Designing a small helical binder for archaeal HypB

How does a small protein hold on to a surface where greasy side chains lie among charged ones? The site on HypB, an archaeal hydrogenase accessory protein, mixes leucines, valines and prolines with acidic and basic residues. A binder has to cover the nonpolar parts while giving nearby charges a partner or access to water.

Target sequence: MHQVDISVEEKVLRKNLEIAHRNEDFLNKRGITAVDFTGAIGSGKTLLIEDLVEEGKRRGINCAVIAGDAVGFDDYNRFKTHRVVVENINTGKECHLDAHLVEHALERMNLQGVEYLFIENVGNLLCPGDFPLGTHLRIVVVSTTEGDDMVRKHPNIFSLSDAMILNKSDLAVHVGVDINTVISDFLKVAPRGRYFVTDARGKSGIEELADFLFDTNRNR

Starting binder sequence: MTDEDAAAVVSTYSEMLTETLRKHDRATRRGDRILRDYFRNLAAKIWERFQNVLEPVDAWLRAQ

Here is the predicted structure of the unmutated complex.
């Protein structure tokens, strides 16, 4: 173990935490609940967030989005079609967002009247760097197309999550995945954990997920 | 849950907690209040969730 490498990593984390605390304070002062969605590319995070934004509209709940992408504006452009406040973050080579990038996005957004902020994180389940952003909830999205062993491969991520979303449930039989195996693995590491089985394309499971996210009485 | 599955889950939480406590101790020795507080809070979260995993074992022991 290199003492210099540890010191550099800890200095980077400390700096990120300072900014994450400012982000949380910023959001709290405005009454905004922020949700960080992490998961692999192709897990369906974009479509899930689009569905949640539209469900929010049906419920009279104003949502905003930060679209995280390595490069470009594809996800940003999709979110913009829903006529909500959207900001884009590009991470370049990094496999995750950090609090500084989120702070920059928040500074550029008009958040008047916004109640929920959804952050589409760029990261994937293989990236070891976990940088708090200042959000209130962290949700891990996995797709049935990733196989049935993702919880076993990455138990730490799921054990510390606020919820798991098992997406693309409509494809489970096609790809030979027993969704009960994924759920069972999750409950072993998070026996009181919340999980949602969704098909974002078919809009299955979205109302239950929205009930959880938009519930002001989540306690008990 | 198989014995192998249970051992893996316990190992996961034990490793997370040990690593977090080591980082907390290092931050404390260096006087880094921000990292100290972060790792203290993280350790508390890990411990709470670890207790949830251990609840069935605790219930079984109480029933003996």

The binder has 64 residues and meets the target with two helices and the loop between them. Every structure and outcome here is a computer prediction, and none has been measured at the bench. Each variant is built from and compared with the current lead, which at first is the starting design.

What happens with M16Y, in the binder's first helix? The substitution is expected to reduce affinity. Methionine lies against the target's N156 and L160, and tyrosine reaches the same residues, but the salt bridge from binder R49 to target D162 disappears. The stiffer, wider ring may disturb the fit nearby.

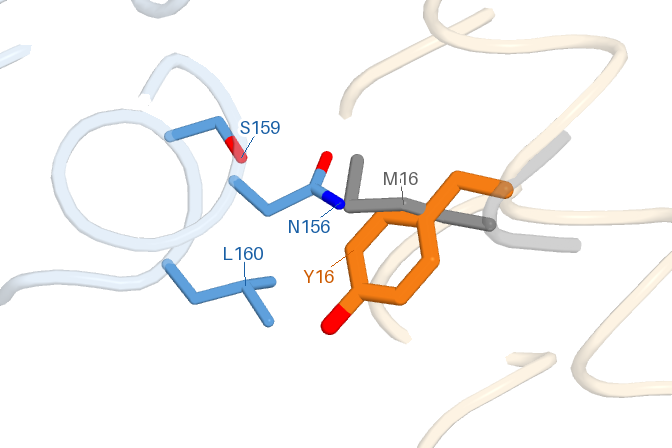
M16Y beside target N156, S159 and L160, with the old side chain in gray, the new one in orange and the target's residues in blue. Only one of the repeated predictions is pictured each time, with dashes for its possible hydrogen bonds; only those that persist from model to model count as bonds in the text.

How does Y38W fare in the second helix? Predicted affinity falls sharply. The tyrosine nestles among the target's L13, L17 and P132, whereas the tryptophan variant cannot be placed reliably on the target. A double ring is plausibly too large or the wrong shape for this nonpolar patch.

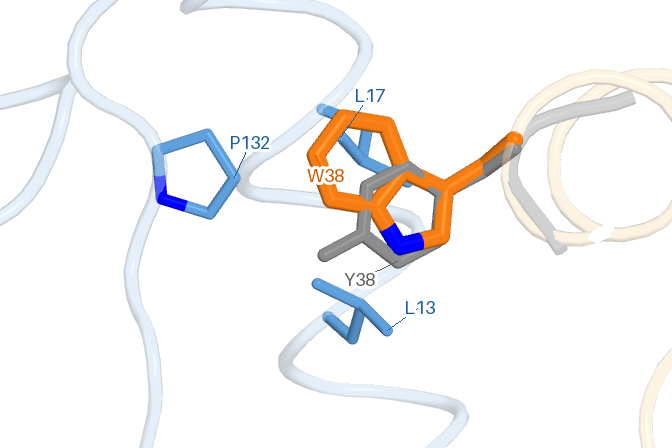
Y38W with target L13, L17 and P132.

What about R30Y, near the end of the first helix? This is expected to weaken binding. Arginine forms a salt bridge with target E10. Tyrosine instead leans on the target's D5 and I6, while binder R29 picks up target V4. The new contacts apparently do not repay the lost charge pair.

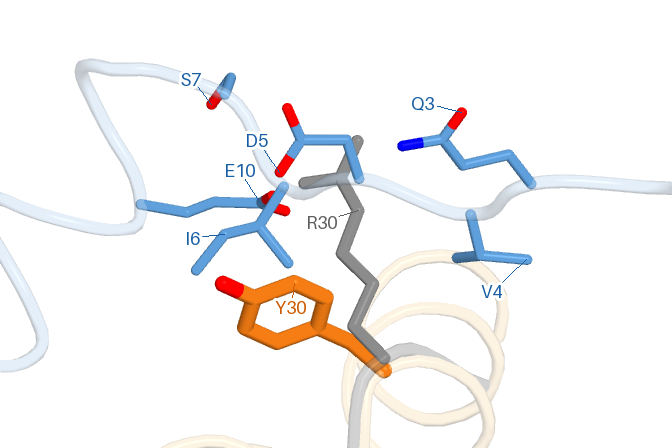
R30Y near target Q3, V4, D5, I6 and E10.

Suppose L35W and I46T are made together in the second helix? A large loss of affinity is expected. Binder L35 fits against the target's E10, L13 and R14, while I46 only grazes target L160. The variant has no dependable modelled position. Crowding by tryptophan is one possibility, but threonine, being more polar and less suited to a helix, could also contribute.

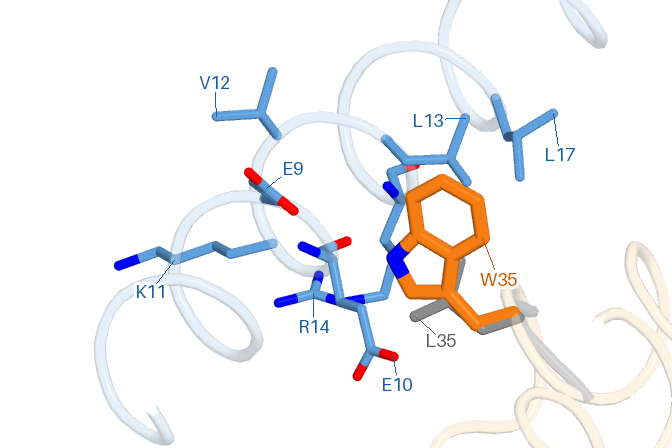
L35W, laid onto the earlier design's pose, with target E10, L13, R14 and L17.

What comes of pairing F39L with E55D, also in the second helix? The pair is expected to reduce affinity greatly. Binder F39 rests on target L13, and E55 forms a salt bridge with target R192. Both replacements keep the general chemistry in a smaller side chain, yet the binding arrangement becomes uncertain. This variant alone cannot tell us which change matters.

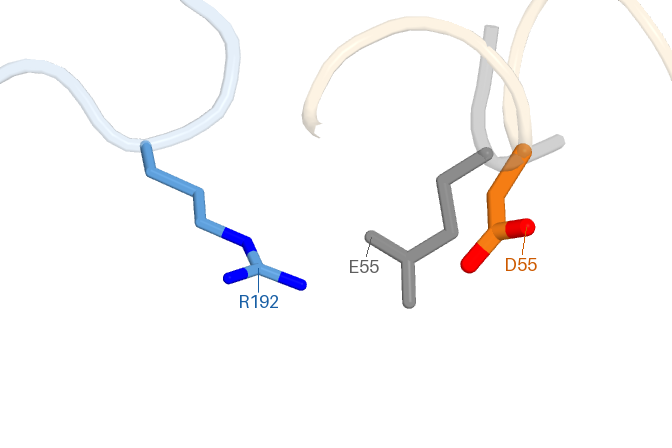
E55D, laid onto the earlier design's pose, with target R192.

And D5P in the first helix, with D32E in the connecting loop? Binding is predicted to be much weaker. The binder's D5 pairs with target K188 and its D32 with target R14, but the variant yields no trustworthy pose. Proline removes a charge and can disrupt a helix, while glutamate carries its charge farther out. Either could be responsible.

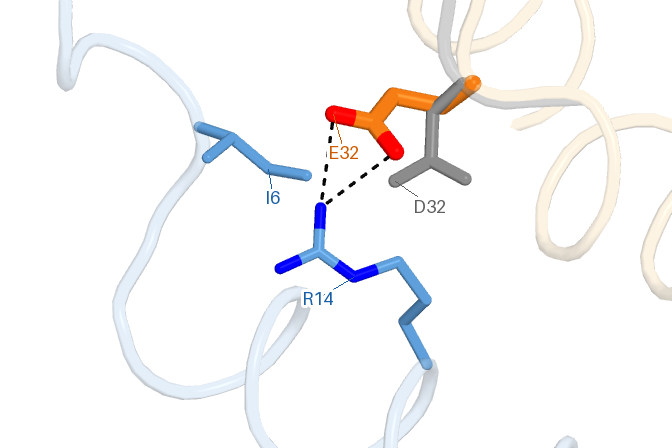
D32E with target I6 and R14.

What do I34Y and L42F do in the second helix? Together they are expected to lower affinity. Binder I34 sits against the target's R14, L17 and E18, and L42 just brushes target L160. The two aromatic rings may need more room than is available, though the variant's placement is too uncertain to show a clash.

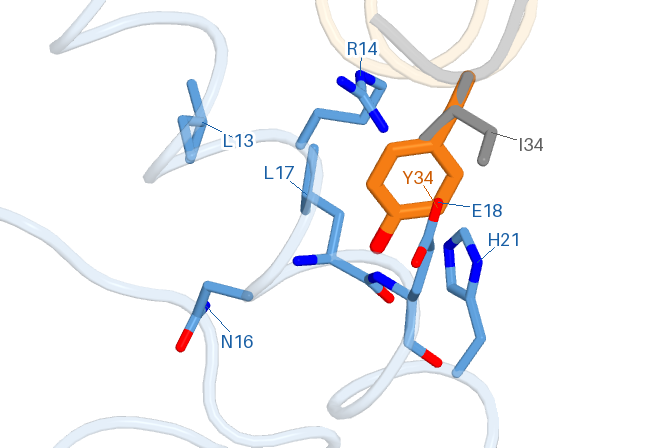
I34Y, laid onto the earlier design's pose, with target R14, L17, E18 and H21.

How does R30K combine with V53L, one on each helix? Expected affinity goes down. Binder R30 pairs with target E10, and V53 touches target P191. Lysine is still positive and leucine still nonpolar, but no reliable pose emerges. Shape and reach may matter as well as chemical class, at one position or both.

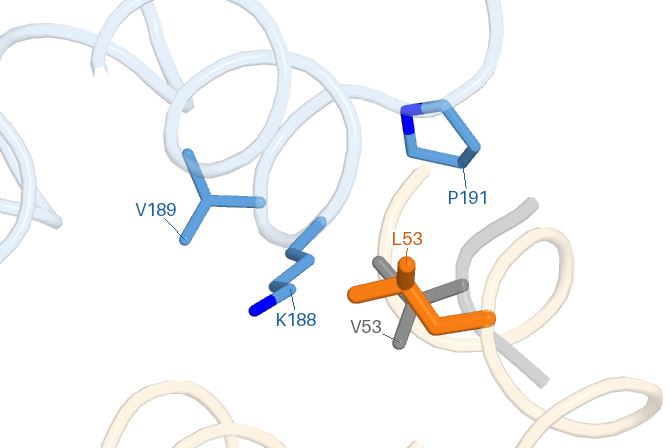
V53L with target K188, V189 and P191.

What if the same positions receive R30L and V53D? This variant is expected to reduce affinity severely. Leucine cannot make a salt bridge with target E10, and aspartate puts a charge where valine met the nonpolar ring of target P191. Both are plausible costs, but the complex is too poorly defined to confirm either.

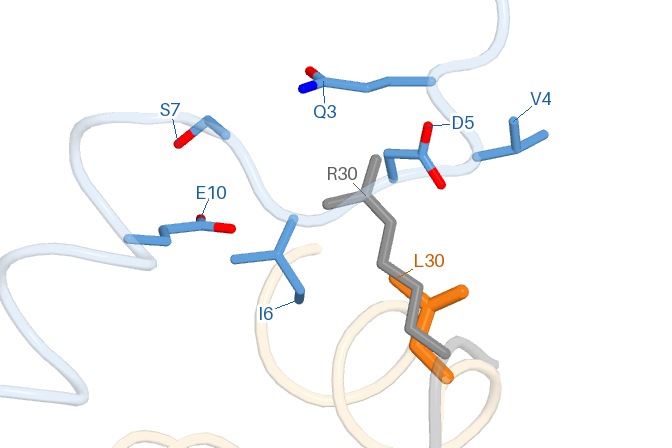
R30L near target V4, D5, I6 and E10.

Where does R26N, in the first helix, leave the design? It is predicted to bind less tightly. Arginine lies along the target's I6 and E10 and forms a salt bridge with the latter. Asparagine instead touches target Q3 and V4 and hydrogen bonds to the Q3 backbone, while binder R30 gains contact with target V4 and I6. Again, contacts near the start of the target chain seem a poor exchange for a charge pair.

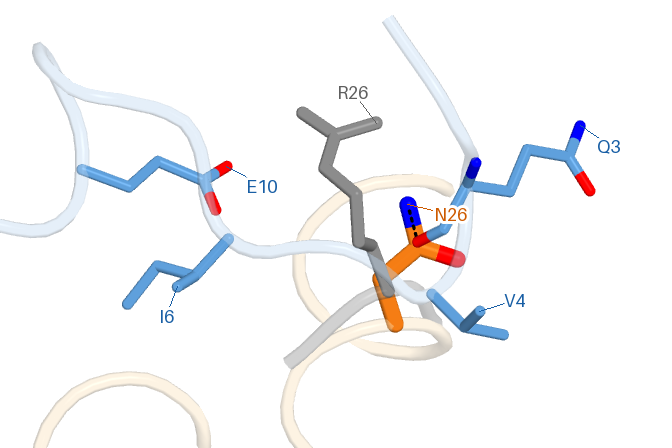
R26N with target Q3, V4, I6 and E10.

What does R26Q do alongside V53L? A steep drop in affinity is expected. Glutamine lacks the charge that binder R26 offers target E10, and leucine reshapes the side chain facing target P191. With no credible pose for the variant and neither substitution tested alone, their effects cannot be separated.

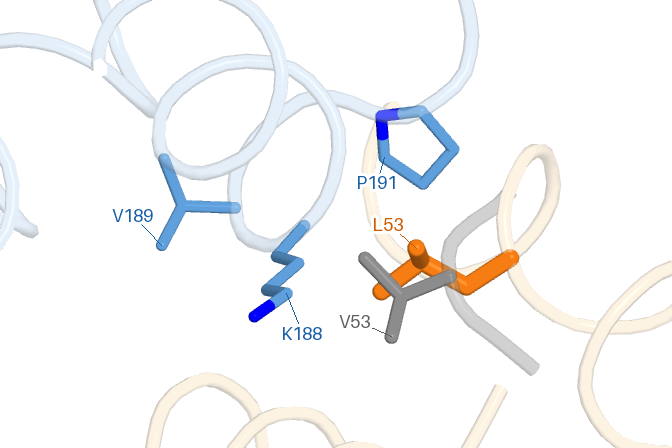
V53L beside target K188, V189 and P191.

What follows from L35K and K45I in the second helix? Predicted binding suffers heavily, and the variant's position is unresolved. Lysine brings a positive charge to where binder L35 met target L13 and the positive R14. Isoleucine, meanwhile, cannot make the side-chain hydrogen bond that binder K45 donates to the backbone of target L160. Either mismatch could matter.

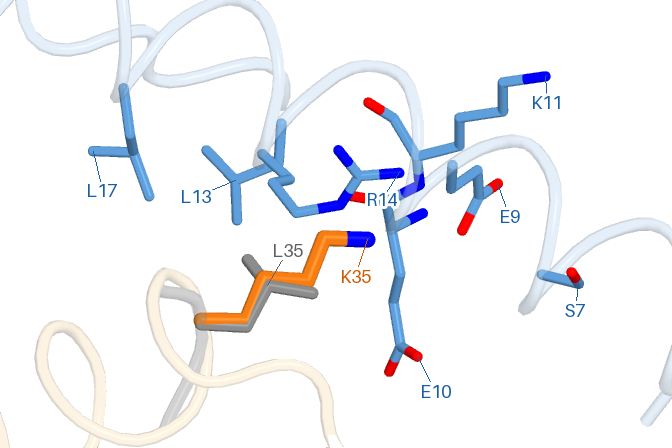
L35K, laid onto the earlier design's pose, with target E10, L13, R14 and L17.

How about E55Y, far along the second helix? It is expected to reduce affinity. Glutamate's salt bridge with target R192 is lost, and tyrosine finds no lasting contact in return. A well-placed negative charge seems more useful here than a ring.

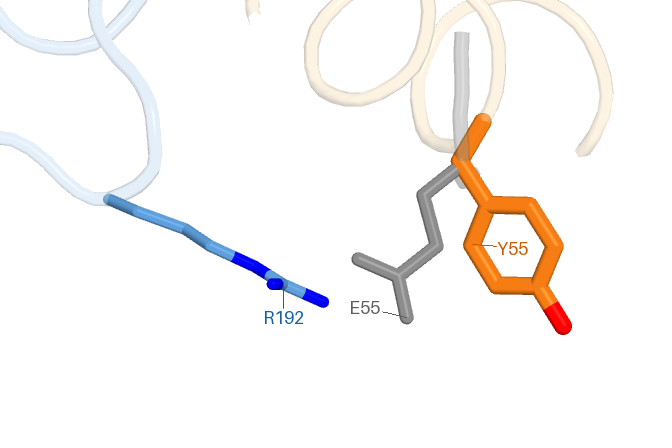
E55Y with target R192.

What does F39L do by itself? The expected loss of affinity is large. Phenylalanine's contact with target L13 gives way to an uncertain pose, so this substitution could account for the earlier result with E55D. The ring may supply a broad surface that leucine cannot, or help brace the binder's own helices.

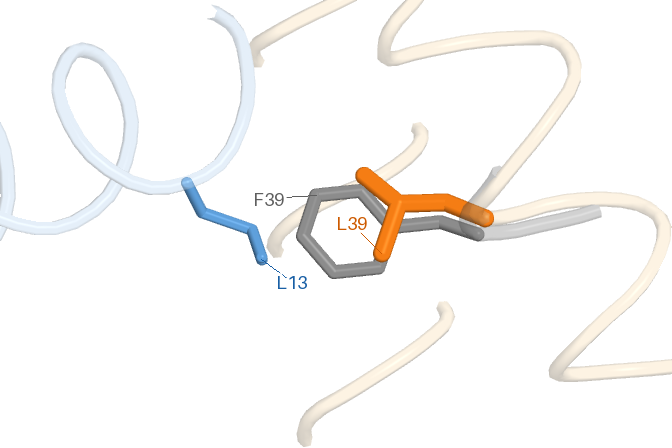
F39L with target L13.

What is the effect of N41R, in the second helix? It is expected to enhance affinity greatly, and the variant becomes the current lead. Asparagine has no persistent target contact, and arginine only skims target H21. Elsewhere, binder Y38 gains a hydrogen bond to target D130. The arginine may help settle this part of the interface, though its own light contact does not explain so large a gain.

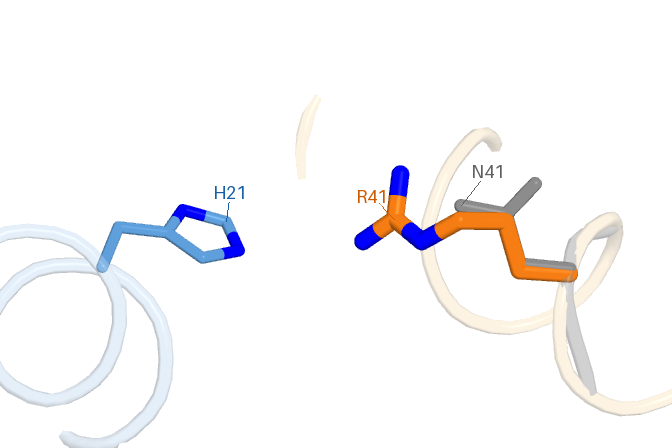
N41R with target H21.

With R41 in place, what do T12L and P56A bring, one on each helix? The pair is expected to enhance affinity and is carried forward. Binder T12 touches target P155, while leucine reaches both P155 and V189, a good nonpolar match. Binder P56 has no stable target contact, whereas alanine meets target P191 and may also make the helix more regular. Binder V9 loses contact with target K188, and N52 loses a hydrogen bond to target R192. The net gain belongs to the two substitutions together.

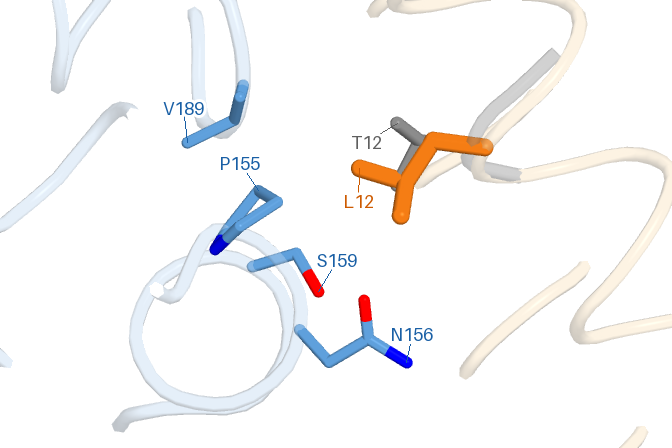
T12L with target P155, N156, S159 and V189.

The best design overall therefore carries T12L, N41R and P56A. It is expected to bind far more strongly than the starting design, and its interface is modelled with confidence.

Final binder sequence: MTDEDAAAVVSLYSEMLTETLRKHDRATRRGDRILRDYFRRLAAKIWERFQNVLEAVDAWLRAQ

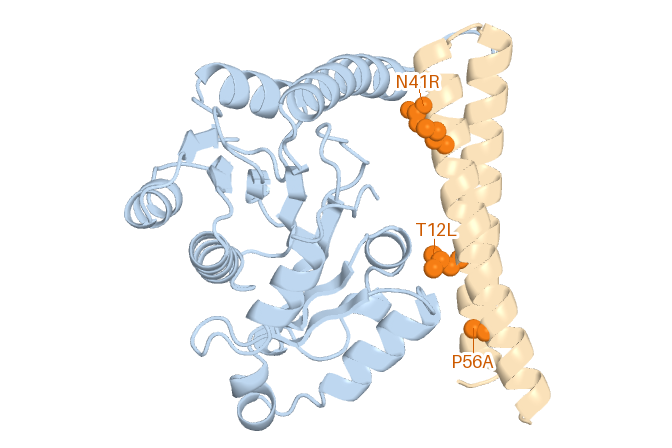
The whole final complex, with the target in pale blue, the binder in pale orange and the side chains that differ from the start as orange spheres.

So what does this target want from a binder? The predictions favor closely fitted nonpolar side chains around target L13 and L17, supplied by binder I34, L35, Y38 and F39, with Y38 also hydrogen bonding to target D130. They favor arginine at binder position 41 and flexible methionine at 16. Binder L12 and A56, supported only as a pair, join V9 and V53 in covering target P155, V189 and P191.

Around these patches, the predictions favor complementary charges: binder R26 and R30 for target E10, and binder D5, D32 and E55 for target K188, R14 and R192 respectively. Binder Y13, K45 and R49 hydrogen bond to the target's backbone, and R49 also pairs with target D162, although none of these three was varied alone.

The predictions argue against larger rings at binder positions 16 and 38, shrinking F39 to leucine, and trading salt bridges for neutral side chains. Even a substitution that looks conservative deserves caution on this surface.